Biochemist: The target is the copper chaperone PCu(A)C from Nitriliruptoria: MPRDERRASILGVVRTPPPRLRLAALLGALALSACAGGNGDPELEISPAQAAEPAAGSSQVVVEITNGGTADDTLQRADTDAAAGVEVHLTEVEDGRASMTLQDEVDIPAGETVRFRPGGLHLMLVVPDATVTEGGTFDLTLHFERSGEVTIPVEVVSMLDLAENAFDEDGTTAGTDG

The starting minibinder has 77 residues: MTFQEELERDLDKFAKKVVEKGSKDEEKMRFLVFVFLEQIYAGKGVMPILYEDFEFYFKTFLRFYKKQEKLYKEAHN

Where do they meet?

Structural biologist: The binder's second helix spans two target surfaces: a helix bearing Met159, Leu160, Glu164 and Phe167, and strands bearing Gln60, Thr91 and His122. A short binder strand runs beside target Arg97 and Ala98. All structures and outcomes here are computed predictions, untested by experiment.

Biochemist: Judge the binder with tyrosine in place of Phe14, which touches target Leu160 from the first helix. Does binding drop?

Structural biologist: No, predicted binding climbs. Tyr14 keeps that contact and adds target Met159, probably covering more of this hydrophobic patch. This design becomes the parent sequence, on which further swaps are made.

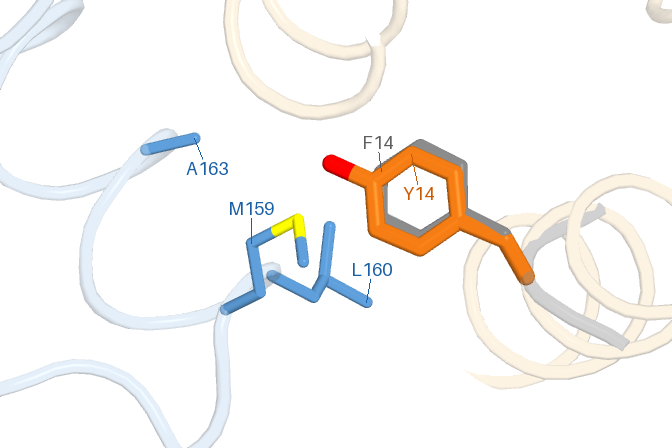
Tyrosine (orange) in place of binder Phe14 (gray), with target Met159, Leu160 and Ala163 (blue). These views use one predicted model apiece and draw its polar contacts as dashes; the description keeps to bonds found in a majority of the models.

Biochemist: What would you expect from serine in place of Phe54, which meets target Val13 from the third helix?

Structural biologist: Expect weaker binding, likely. Serine makes no lasting target contact, and two contacts elsewhere disappear. It seems too small and polar for this spot, so Phe54 stays.

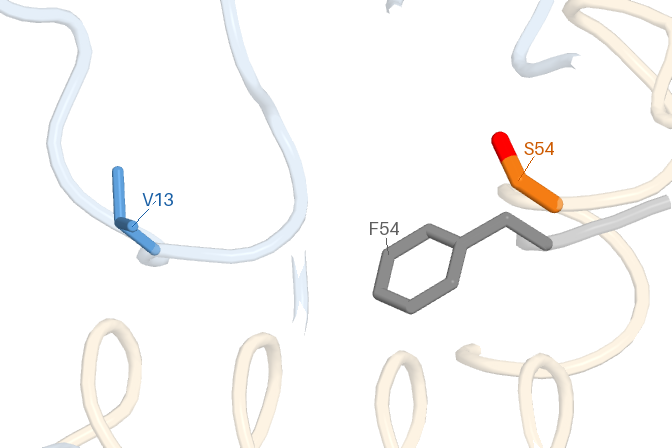
Serine in place of binder Phe54, with target Val13.

Biochemist: Strand residue Pro48 touches target Arg97 and Ser99, while Tyr51 shares a backbone hydrogen bond with target Gly96. With glutamate in place of Pro48 and aspartate in place of Tyr51, would the binder hold more firmly?

Structural biologist: Yes, more firmly, by prediction. Glu48 forms a salt bridge with target Arg97, Asp51 keeps the backbone bond, and binder Met47 gains one with target Met100. Charge pairing and better strand pairing may both help, though neither swap can be credited alone. Both enter the parent sequence.

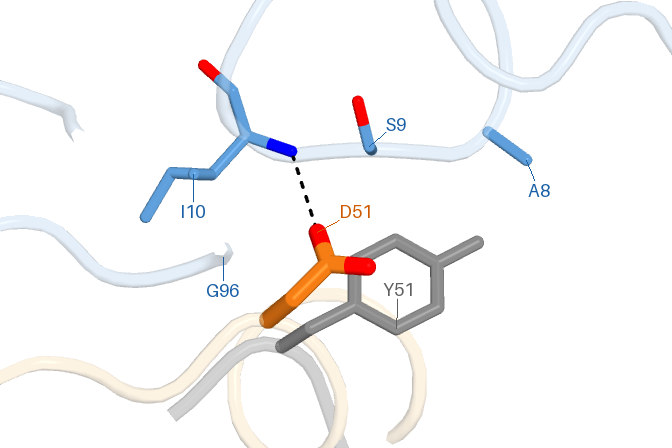
Aspartate in place of binder Tyr51, with target Ala8, Ser9, Ile10 and Gly96.

Biochemist: Ile40, on the second helix, rests against target Ala56. Does phenylalanine in place of Ile40 cost affinity?

Structural biologist: No, the design gains predicted affinity. The ring touches the same alanine, perhaps covering that loop better, but the contacts alone don't explain the gain. Phe40 is carried forward.

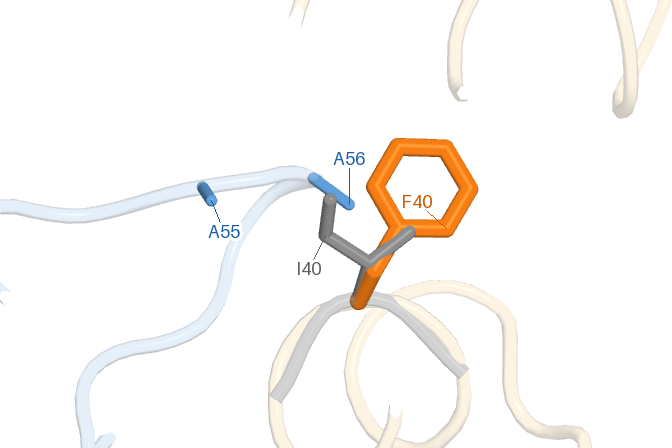
Phenylalanine in place of binder Ile40, with target Ala55 and Ala56.

Biochemist: On that helix, Phe31 contacts target Val13, Ala163, Ala166 and Phe167, and Val35 contacts target Pro118 and Ala163. Should serine in place of Phe31, with alanine in place of Val35, keep, gain or lose binding?

Structural biologist: It is expected to lose binding. Ser31 retains only target Phe167, and Ala35 only target Pro118. Together, the smaller side chains probably leave a hydrophobic surface poorly covered. The parent sequence stands.

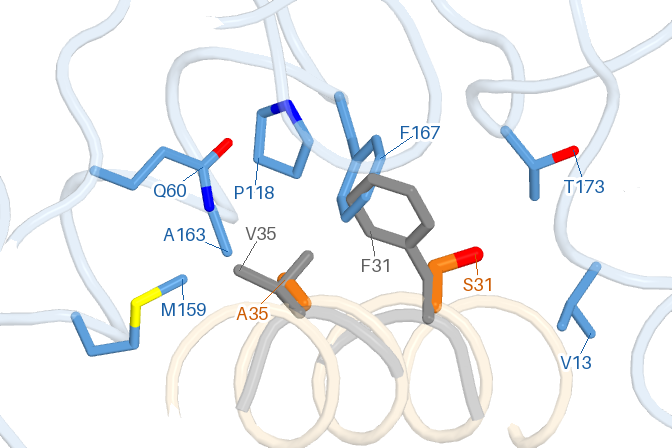
Serine and alanine in place of binder Phe31 and Val35, with target residues including Val13, Pro118, Ala163 and Phe167.

Biochemist: Also on that helix, Lys28 pairs with target Glu164 and touches target Phe167, while Gln39 hydrogen-bonds to the target backbone at Glu53, Ser58 and Gln60. What happens with tyrosine in place of Lys28 and leucine in place of Gln39?

Structural biologist: Modelled affinity falls. Tyr28 trades the salt bridge for a hydrogen bond. Leu39 keeps its backbone bond to target Ser58 but cannot replace the amide's bonds. That loss is a plausible cause, although the paired swaps leave it uncertain. Neither is kept.

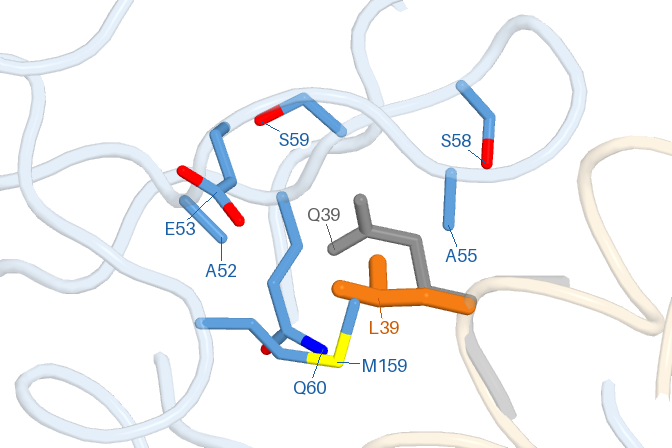
Leucine in place of binder Gln39, with target residues including Glu53, Ser58, Gln60 and Met159.

Biochemist: Judge aspartate in place of Leu32, which lies against target Leu160, Ala163 and Glu164. Does binding drop?

Structural biologist: No, predicted binding holds steady. Asp32 loses target Ala163 and puts negative charge near target Glu164. Both look unfavorable, so the contacts leave this tolerance unexplained. Leu32 stays.

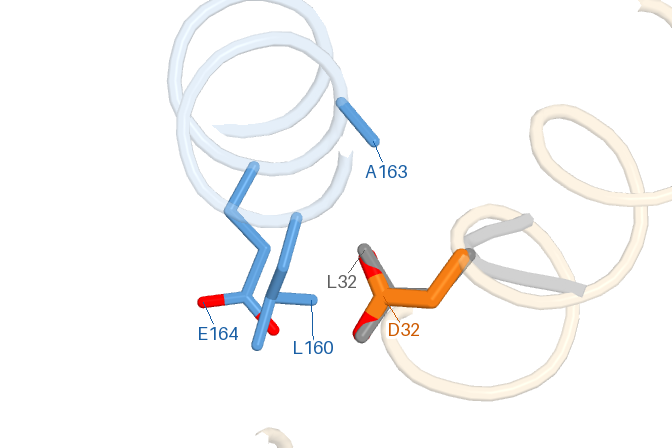
Aspartate in place of binder Leu32, with target Leu160, Ala163 and Glu164.

Biochemist: What would you expect from leucine in place of Phe64, a third-helix residue with no consistent target contact?

Structural biologist: Expect roughly unchanged binding. Leucine also stays off the interface and remains hydrophobic, which may be enough, although a few contacts near the target's N-terminus fade. The swap is not retained.

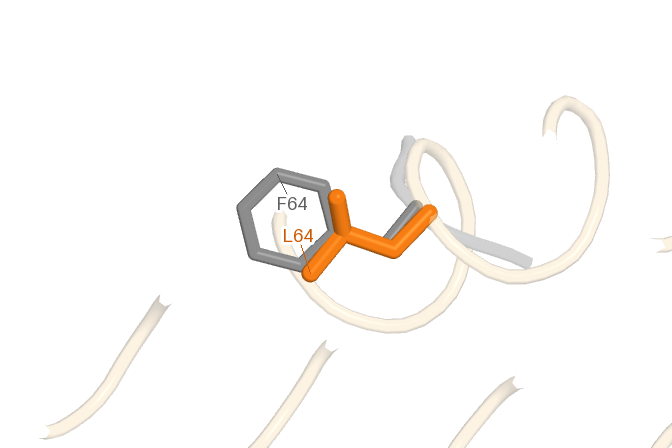
Leucine in place of binder Phe64, with no target residue close enough to show.

Biochemist: Loop residue Val46 only grazes target Met100. With isoleucine in place of Val46, would the binder hold more firmly?

Structural biologist: No, about as firmly as before, in the prediction. Isoleucine is just as marginal a neighbor, so its extra carbon apparently finds little to cover. Val46 remains.

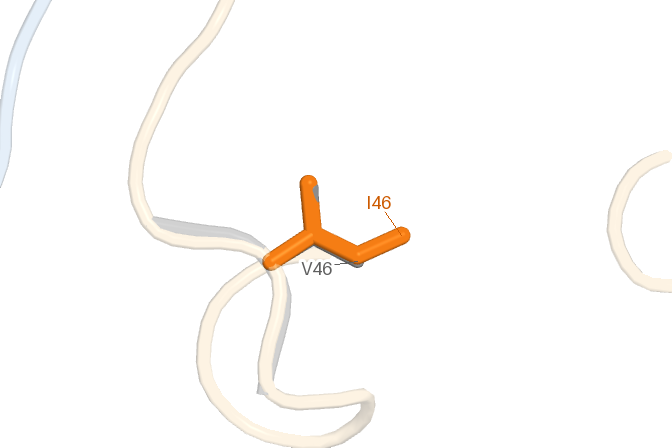
Isoleucine in place of binder Val46, with no target residue near enough to draw.

Biochemist: Back to Lys28 and its target partners, Glu164 and Phe167. Does glutamate in place of Lys28 cost affinity?

Structural biologist: No, computed affinity is preserved. Glu28 still touches target Phe167 but sits near the like charges of target Glu164 and Asp168. Binder Lys24 takes over the salt bridge, which may compensate. The parent sequence keeps Lys28.

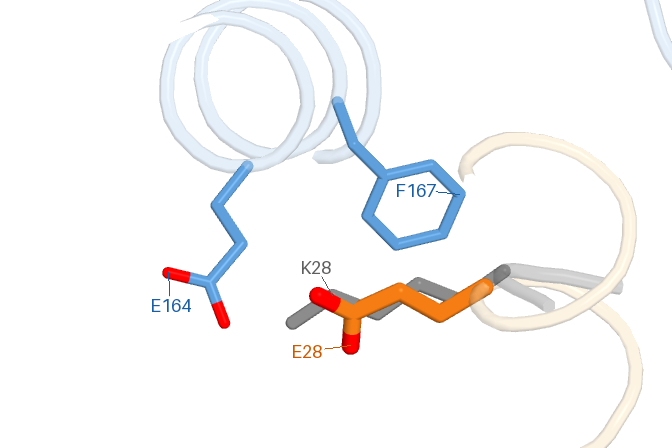
Glutamate in place of binder Lys28, with target Glu164 and Phe167.

Biochemist: Nearby Arg30 touches target Ala8 and Val13. Should lysine in place of Arg30 keep, gain or lose binding?

Structural biologist: It is predicted to keep it. Lys30 meets target Ile10 and Val13, while neighboring contacts shift toward target Leu11. This stretch seems to accommodate either long, positive side chain. Arg30 stays.

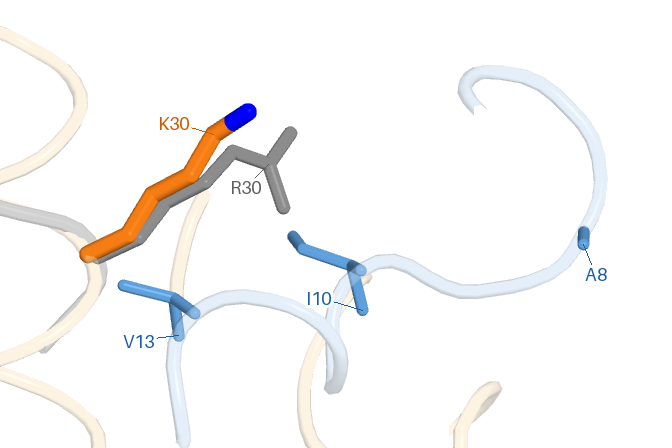
Lysine in place of binder Arg30, with target Ala8, Ile10 and Val13.

Biochemist: First-helix Lys17 forms a salt bridge with target Glu134, while third-helix Lys59 has no regular target partner. What happens with arginine in place of Lys17 and glutamate in place of Lys59?

Structural biologist: Predicted affinity holds steady. Arg17 preserves the bridge and Glu59 stays off the interface, so the target probably sees much the same chemistry. Neither swap is carried forward.

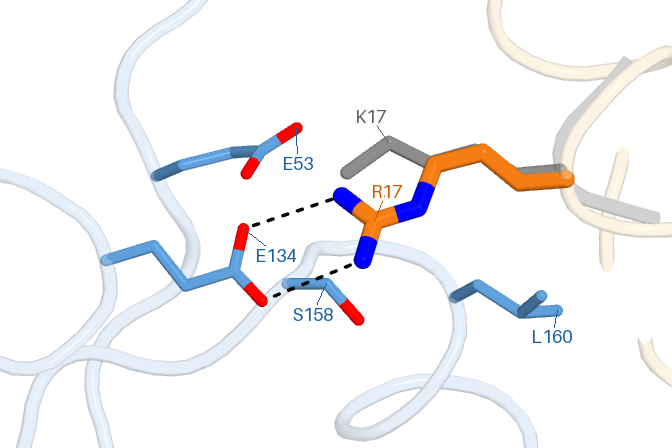
Arginine in place of binder Lys17, with target Glu53, Glu134, Ser158 and Leu160.

Biochemist: In the second helix, Phe36 contacts target Met159, and Glu38 hydrogen-bonds to target Gln60, Thr91 and the Gly119 backbone. Judge glutamate in place of Phe36 with tyrosine in place of Glu38. Does binding drop?

Structural biologist: Yes, predicted binding drops sharply. Glu36 scarcely reaches the methionine. Tyr38 bonds to target Thr91 and His122 but loses the bonds to target Gln60 and Gly119. Lost hydrophobic contact and a disrupted polar network could both contribute. The parent sequence is unchanged.

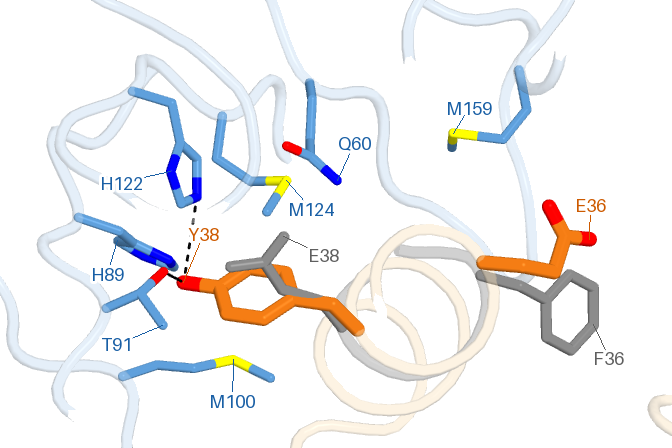
Glutamate and tyrosine in place of binder Phe36 and Glu38, with target residues including Gln60, Thr91, His122 and Met159.

Biochemist: Asp51, at the start of the third helix, touches target Ser9 and bonds to the backbones of target Ile10 and Gly96. What would you expect from asparagine in place of Asp51?

Structural biologist: Expect much the same binding. Asparagine preserves both bonds, suggesting that the negative charge is dispensable here. Asp51 stays.

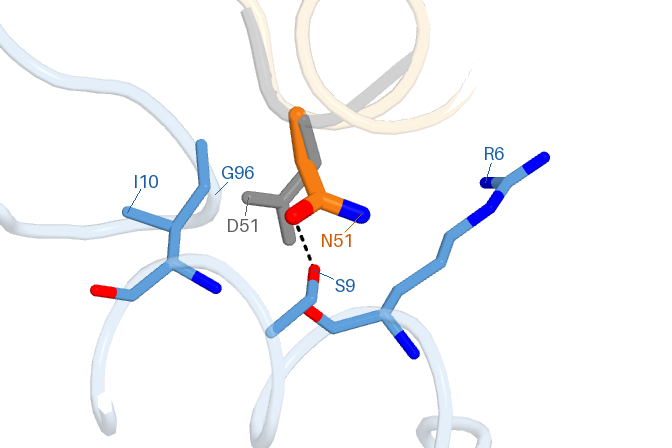
Asparagine in place of binder Asp51, with target Arg6, Ser9, Ile10 and Gly96.

Biochemist: Lys44, at the end of the second helix, leans on target Ala56. With isoleucine in place of Lys44, would the binder hold more firmly?

Structural biologist: No, less firmly, according to the prediction. Isoleucine only brushes that alanine, perhaps because its shorter, branched chain lacks lysine's reach. Lys44 remains.

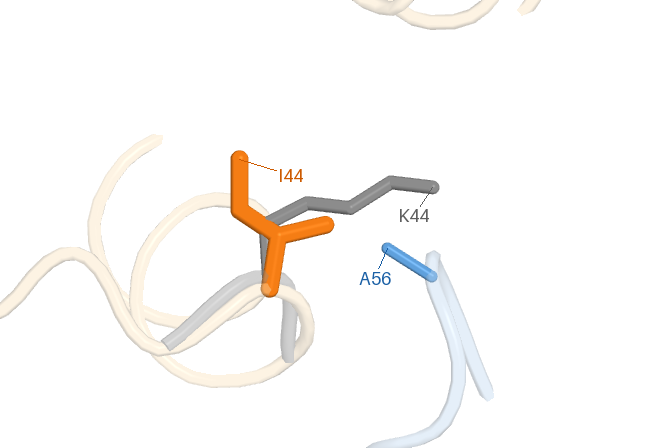
Isoleucine in place of binder Lys44, with target Ala56.

Biochemist: Which design ranks best overall?

Structural biologist: The one combining Tyr14, Phe40, Glu48 and Asp51. It ranks far above the start, and its interface is confidently predicted. Its sequence is: MTFQEELERDLDKYAKKVVEKGSKDEEKMRFLVFVFLEQFYAGKGVMEILDEDFEFYFKTFLRFYKKQEKLYKEAHN

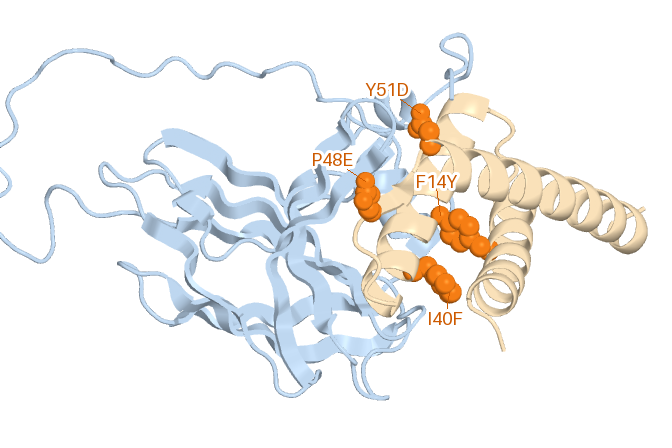
The whole final complex, with the target pale blue, the binder pale orange and side chains that differ from the start as orange spheres.

Biochemist: So what does this target want from a binder?

Structural biologist: The predictions favor hydrophobic coverage around well-placed polar groups. On the binder, that means aromatic Tyr14 against target Met159 and Leu160, Phe40 against target Ala56, and Phe54 against target Val13, plus the long side chain of Lys44.

Evidence from paired swaps also supports hydrophobic Phe31, Val35 and Phe36, hydrogen-bonding Glu38 and Gln39, and Glu48 opposite target Arg97 alongside a small polar residue at binder position 51.

Binder positions 28 and 32 tolerate an acid, and conservative swaps at 17, 30, 46 and 64 bring no predicted gain. The predictions argue against shrinking the hydrophobic residues at 54 or at 31 and 35 together, putting isoleucine at 44, and combinations that sacrifice the hydrogen bonds of Glu38 or Gln39.